# Designing a minibinder against ribonuclease YobL

The target is ribonuclease YobL from Bacillales, possibly a single domain of it: MVLNKGTGKDVNTGSNSSKLVGREVNLDWLGDKYKAVELEGSVKVGGKEMDVSRRVYQRTDIQWDYKPMHPKAKGLSNRELAAKGRPPFVVDKNGVETQIELHHLLQKEPGDMVEIFATTHDEYKKILHGLIKDGDSFRNSDILDKQYNNFRKKYWKWRFNNLD

The starting binder: QERERERERERERERRIRQEKFTMLIHKAAKQRGIPPDPIELLRFIDDYLRRNPNATQAEVQRAYIRWARRN

Predicted structure:
Amino acid sequence: MVLNKGTGKDVNTGSNSSKLVGREVNLDWLGDKYKAVELEGSVKVGGKEMDVSRRVYQRTDIQWDYKPMHPKAKGLSNRELAAKGRPPFVVDKNGVETQIELHHLLQKEPGDMVEIFATTHDEYKKILHGLIKDGDSFRNSDILDKQYNNFRKKYWKWRFNNLD
Amino acid sequence: QERERERERERERERRIRQEKFTMLIHKAAKQRGIPPDPIELLRFIDDYLRRNPNATQAEVQRAYIRWARRN
Repeated sequence: MVLNKGTGKDVNTGSNSSKLVGREVNLDWLGDKYKAVELEGSVKVGGKEMDVSRRVYQRTDIQWDYKPMHPKAKGLSNRELAAKGRPPFVVDKNGVETQIELHHLLQKEPGDMVEIFATTHDEYKKILHGLIKDGDSFRNSDILDKQYNNFRKKYWKWRFNNLD
Repeated sequence: QERERERERERERERRIRQEKFTMLIHKAAKQRGIPPDPIELLRFIDDYLRRNPNATQAEVQRAYIRWARRN
């Protein structure tokens, strides 16, 4: 019954082995600052499919049409950066531009992620305090490090494709 | 081994369900006490506490969180 779309096209459209599929999860306790998305998908590492499914706690206030002046943006808007798999920029109260960071909540790969605006010292400091004390991360594994790097690029492209 | 990986995935799902239940209940209790939590801080606190105290009850984690939040 599935004469559907995309059997051959799915194979030809992605740079990676599968597409990310996202579903919003309603968690009342998140408030207005975050929303949760459950992601399902995989990436290839050394010819092997690695499951990268995870939850991401996304910020609800990214300015997607903003064009950062930062040289790394190369004149692209935040939306255009995401289309290329790159994180968008945020501007703090002093006009300083920094890129949004995607952090492992529990420093485990695969594992849940949070989008961190490094624009408010208090917010970043509290989260970073908990993260800094966990120094032996998945980054010591070549496989898991490459897995996460592949996921990160794929994630921002997925985010672009799911903008309203 | 496939079967071992499947059992590990099941344990992870169970841990998530428990963590989410605790997060929901403790968020509500903290908010009622005038300590509205940052949800990411709360998630991380609960996971860290349960990793160190795997058999902790929701009441125990809640009490620890509220005490910590009042100091910080």

Every structure and binding outcome here is predicted by a model, and none has been measured.

## 1. What does R to M at position 44 do?

The starting binder is the first reference, the design to beat. Its R44, in helix 2, hydrogen-bonds to the backbone of target L105 and G130 and rests against G130 and L131. With the mutation, computed binding drops sharply. The binder adopts a different pose, with M44 against target L30, Y34 and Y57. Methionine cannot replace arginine's hydrogen bonds, which may matter in this design.

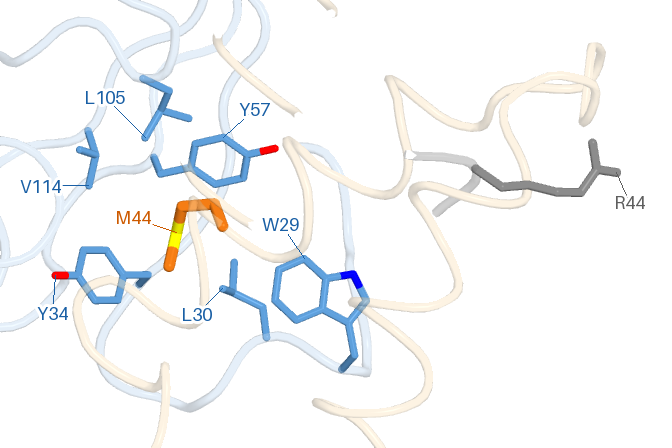
R to M at position 44 near target L30, Y34 and Y57, with the old binder laid onto the new pose (old side chain gray, new one orange, target residues blue). Throughout, dashed lines are the polar contacts of just the one model drawn; the discussion ignores those that don't recur across predictions.

## 2. What about E to D at position 12?

Binder E12, in helix 1, forms a salt bridge with target K108. The prediction is about level. The shorter D12 has no steady contact, and binder H27 loses its hydrogen bond to target W29, so both interactions seem dispensable.

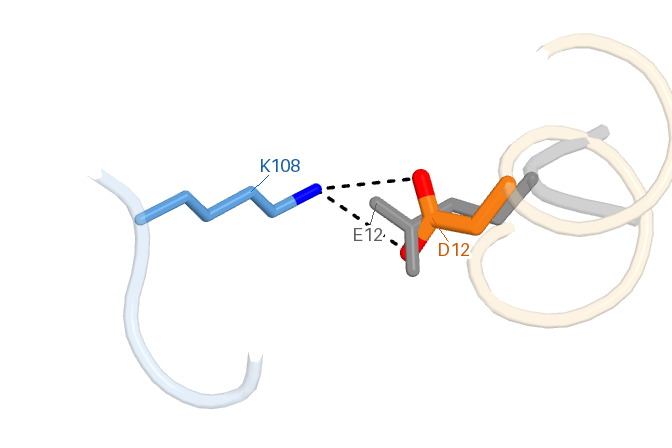
E to D at position 12, with target K108.

## 3. How does L to A at position 43 fare?

Binder L43, in helix 2, lies against target W29 and Y57. The variant comes out far behind in the prediction, and the model cannot place it reliably. This version of the binder probably depends on leucine's bulk between the aromatic rings.

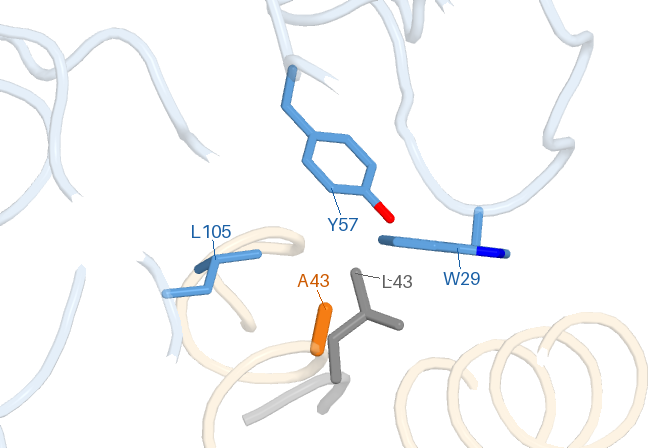
L to A at position 43, with target W29, Y57 and L105.

## 4. What follows from E to K at position 20?

Binder E20, in helix 1, makes a salt bridge with target R55. Computed binding goes far down, and no dependable pose emerges. Lysine likely turns attraction to the arginine into repulsion.

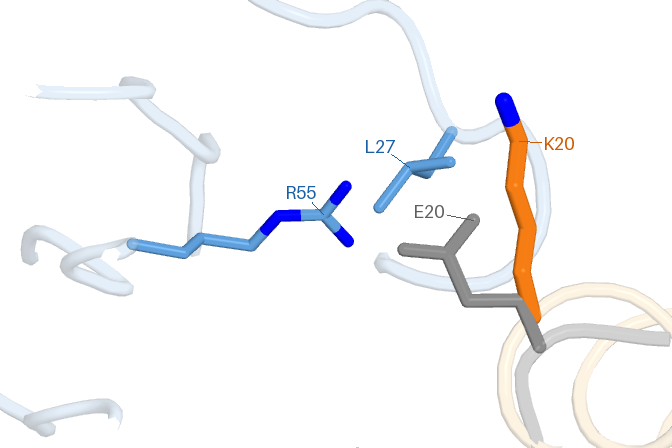
E to K at position 20, laid onto the earlier pose, with target L27 and R55.

## 5. What does P to E at position 39 change?

Binder P39, in helix 2, touches target W29, L30 and Y34. The mutation comes out behind in the prediction. E39 keeps W29 and L30 and hydrogen-bonds to the backbone of target G31, but leaves Y34. An acid may suit this largely nonpolar patch less well.

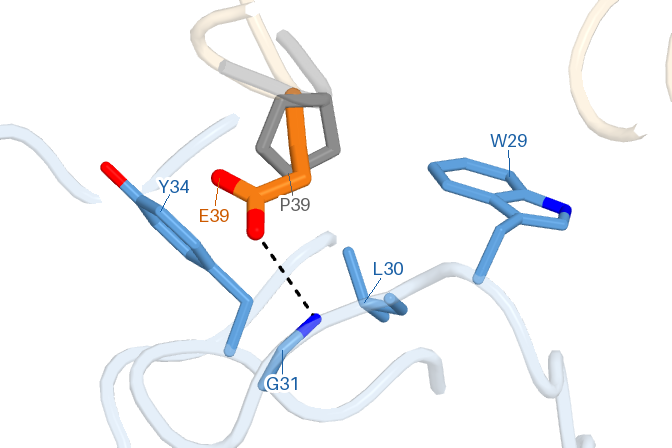
E to glutamate's predecessor proline are shown at position 39 for the P to E mutation, with target W29, L30, G31 and Y34.

## 6. And P to V at position 39?

Valine replaces the same proline beside target W29, L30 and Y34. Computed binding falls steeply. The pose shifts, V39 retains only Y34, and binder R44 loses its hydrogen bond to target G130. Nonpolar character is apparently not enough, and reaching W29 and L30 may count for more in this design.

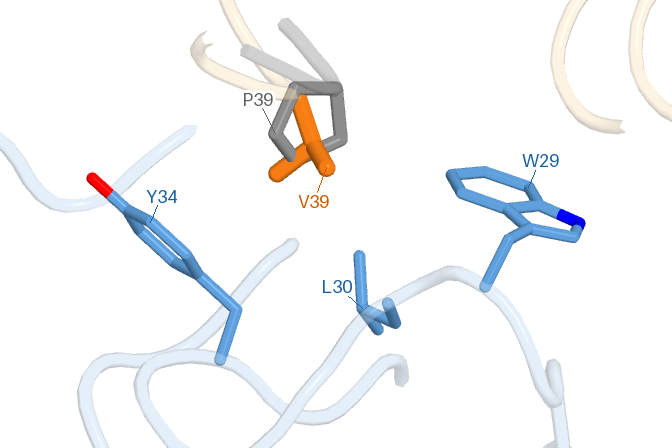
P to V at position 39, with target W29, L30 and Y34.

## 7. What happens with R to F at position 44?

The binder gives up the arginine that bonds to the backbone of target L105 and G130. It ends up far behind in the prediction, with its placement uncertain. A rigid ring with no polar group may fit this spot poorly.

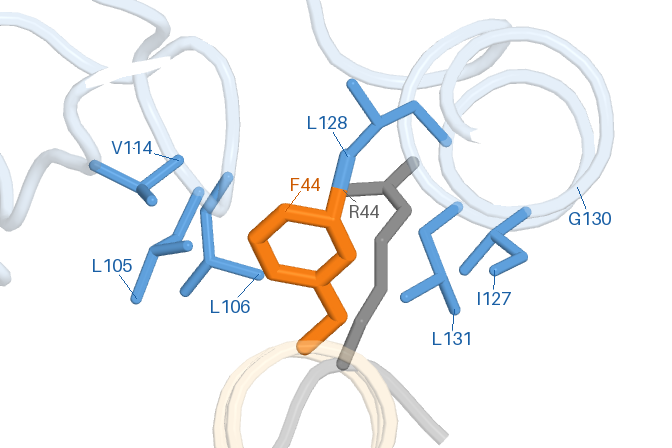
R to F at position 44, with target L105, I127, G130 and L131.

## 8. Where does E to A at position 20 lead?

This removes the binder's acid opposite target R55. Computed binding goes down heavily, and the model finds no convincing pose. Alanine brings no repulsion, so losing the salt bridge seems damaging in itself.

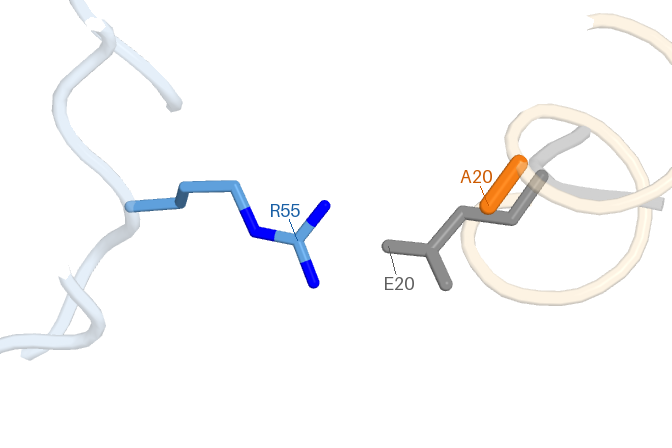
E to A at position 20, laid onto the earlier pose, with target R55.

## 9. How about R to E at position 44?

The charge is reversed where binder R44 meets target L105, G130 and L131. The prediction puts this far behind, without a trustworthy pose. Glutamate cannot donate hydrogen bonds to backbone carbonyls and is probably unwelcome among the leucines.

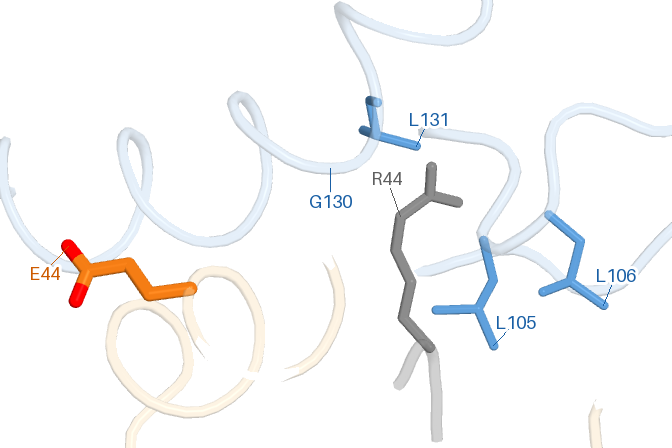
R to E at position 44, laid onto the earlier pose, with target L105, G130 and L131.

## 10. What comes of P to K at position 39?

Binder P39 again gives up its place against target W29, L30 and Y34. Computed binding hardly moves, and the reference stays. K39 touches W29 and L30 and hydrogen-bonds to the W29 backbone, while binder R16 gains a salt bridge with target E38. These contacts may offset losses elsewhere, including binder H27's hold on W29.

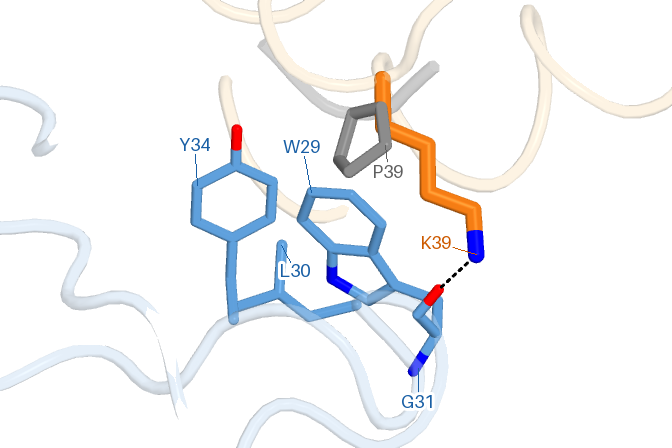
P to K at position 39, with target W29, L30, G31 and Y34.

## 11. What does E to D at position 20 do?

The binder acid paired with target R55 becomes one carbon shorter. This comes out ahead in the prediction and becomes the reference. D20 keeps the salt bridge and touches target L27. Binder R16 gains a salt bridge with target E38, while binder R44 loses its bond to target G130. The shorter acid may seat helix 1 more favorably.

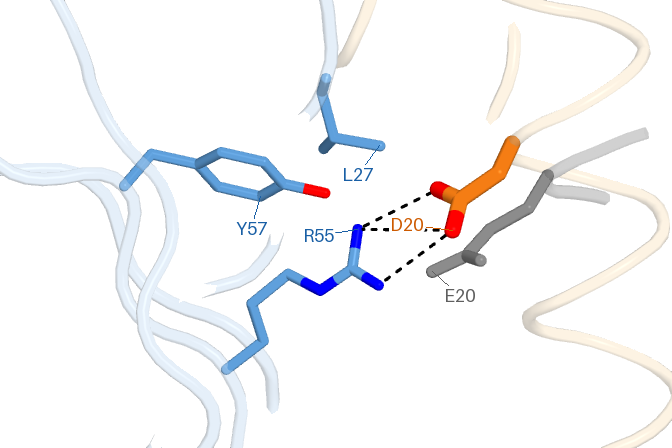
E to D at position 20, with target L27, R55 and Y57.

## 12. What about D to V at position 20?

Binder D20 touches target L27 and pairs with R55. Down goes computed binding, by a wide margin. The pose shifts, and V20 only grazes target L27, W29 and R55. Similar size apparently cannot substitute for the charge.

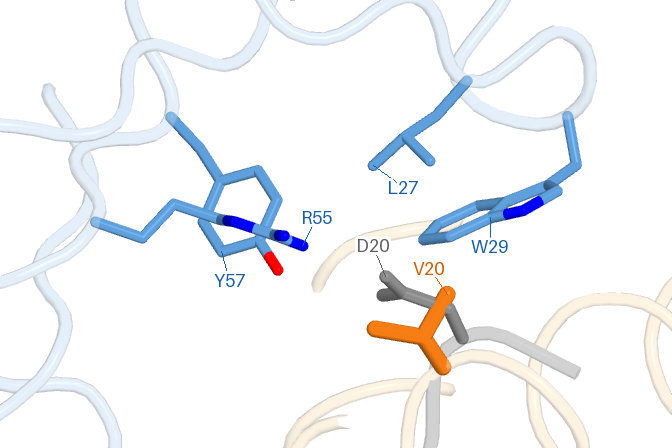
D to V at position 20, with target L27, W29 and R55.

## 13. How does R to Y at position 44 fare?

In the current reference, binder R44 lies against target L105, I127, L128 and L131, without its earlier hydrogen bonds. The prediction is roughly a tie, so the reference stays. Y44 hydrogen-bonds to target H103 and touches H103, L105, I127 and L128. Its hydroxyl may help it where phenylalanine fell behind, but that comparison also spans the change at position 20.

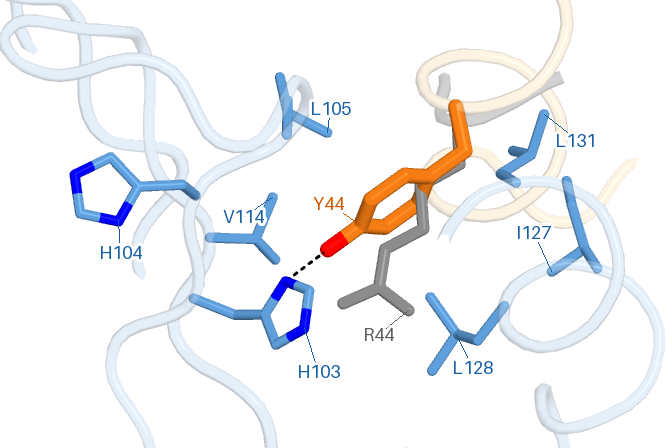
R to Y at position 44, with target H103, L105, I127 and L128.

## 14. And R to A at position 44?

This cuts back the long binder side chain resting on target L105, I127, L128 and L131. Computed binding goes up, and the variant, carrying D20 and A44, is the new reference. A44 touches only L105, and binder R51 now reaches target K108. With arginine's hydrogen bonds already gone, a small nonpolar residue may let helix 2 settle better among the leucines.

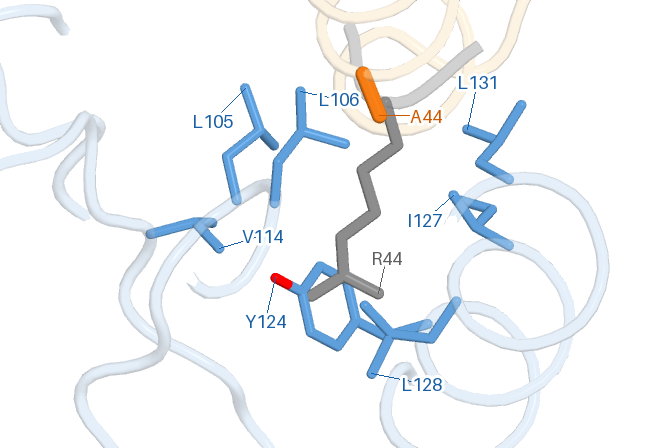
R to A at position 44, with target L105, I127, L128 and L131.

## 15. What follows from R to N at position 16?

Binder R16, in helix 1, forms salt bridges with target E38 and D112 and lies against R55 despite their like charges. The variant comes out far behind in the prediction. N16 scarcely reaches these residues, and the pose shifts. Asparagine likely lacks both the length and the charge to engage the acids.

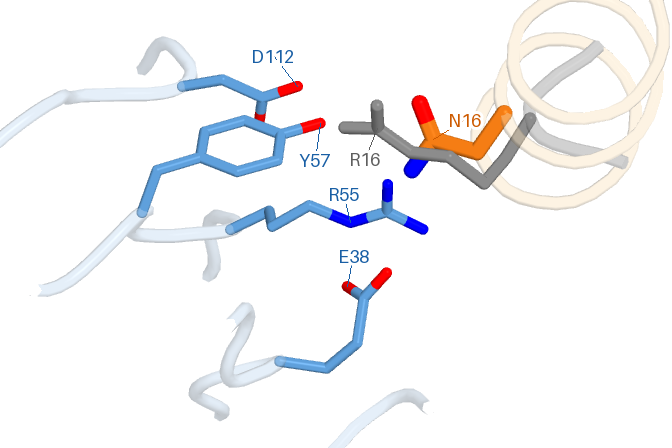
R to N at position 16, with target E38, R55 and D112.

## 16. What does L to A at position 43 do in this reference?

Binder L43 still lies against target W29 and Y57. This time computed binding is essentially unchanged, and the leucine stays. A43 keeps W29, while a shifted pose brings binder I40 onto target Y57 and L105. That may compensate for the lost bulk, so the same mutation can have different effects in different backgrounds.

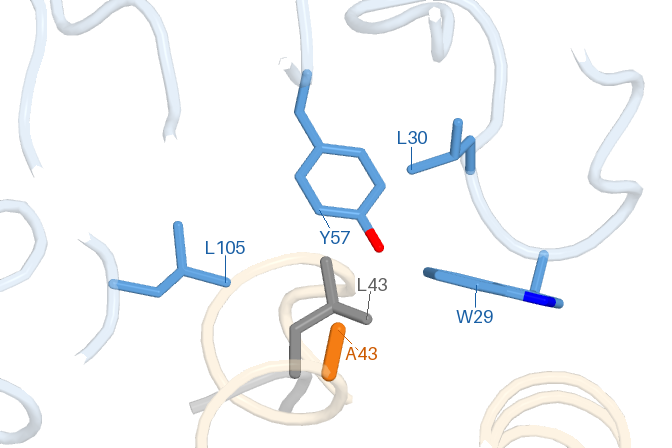
L to A at position 43, with target W29, Y57 and L105.

## 17. What happens with F to H at position 45?

Binder F45, in helix 2, only brushes target L131. The variant is about level in the prediction and is not kept. H45 is just as marginal, suggesting that this position contributes little to the interface.

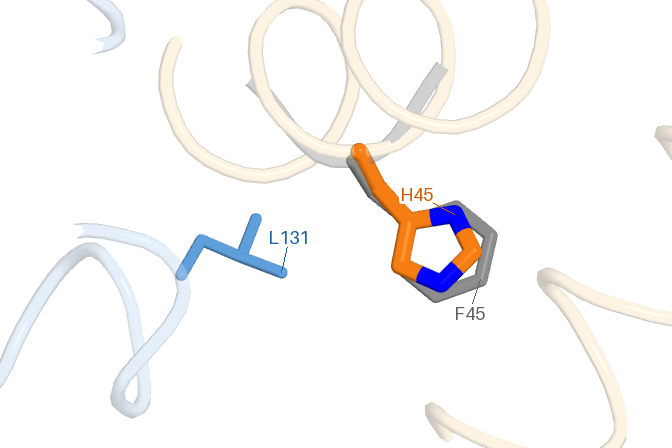
F to H at position 45, with target L131.

## 18. How does D to V at position 20 fare alongside A44?

Binder D20 still forms its salt bridge with target R55. Computed binding again falls a long way. V20 hardly meets R55, and binder A44 and R51 lose touch with target L105 and K108. The salt bridge seems to help position the whole binder.

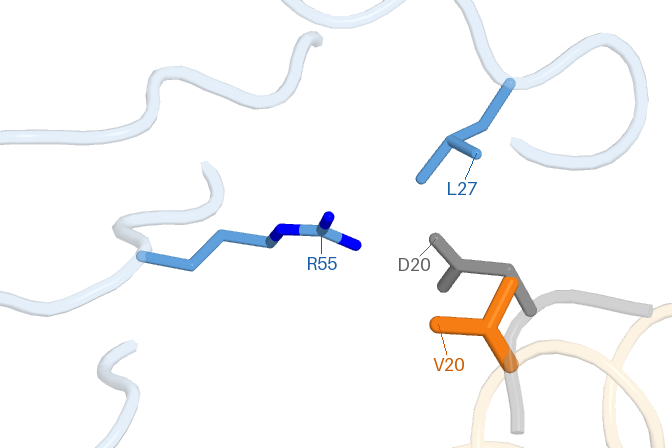
D to V at position 20, with target L27 and R55.

## 19. What does D to W at position 38 change?

Binder D38, in a loop, has no steady contact with the target. The prediction shows little difference, and the reference stands. W38 finds no lasting partner either, so its large ring probably adds nothing to the interface.

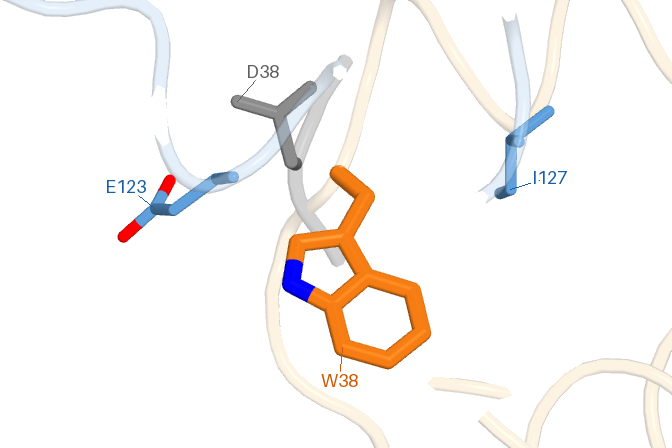
D to W at position 38, with target E123 and I127.

## Which design is best overall?

The design from step 14 carries E to D at position 20 and R to A at position 44. It comes out far ahead of the start in the prediction, with a confidently modelled interface.

Its sequence: QERERERERERERERRIRQDKFTMLIHKAAKQRGIPPDPIELLAFIDDYLRRNPNATQAEVQRAYIRWARRN

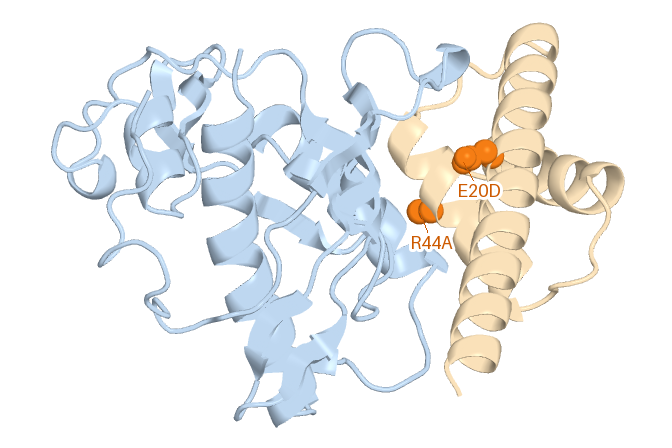
The whole final complex, with the target pale blue, the binder pale orange and the side chains that differ from the start as orange spheres.

## What does this target want from a binder?

On helix 1, the predictions favor an acid at position 20 facing target R55, preferably aspartate, and a long positive side chain at position 16 reaching target E38 and D112. Binder T23, M24 and H27 cover target W29, though none was varied.

On helix 2, they favor nonpolar contact. Binder I40, also unvaried, meets target Y34, V114 and Y124, and L43 meets W29 and Y57, although alanine is tolerated there once D20 and A44 are present. Alongside D20, position 44 does best with a small alanine against target L105. Proline or lysine suits position 39, and positions 12, 38 and 45 tolerate the mutations tried.

The predictions argue against a neutral or positive residue at binder position 20, asparagine at 16, and valine or glutamate at 39. They also disfavor methionine, phenylalanine and glutamate at 44, at least in the starting design.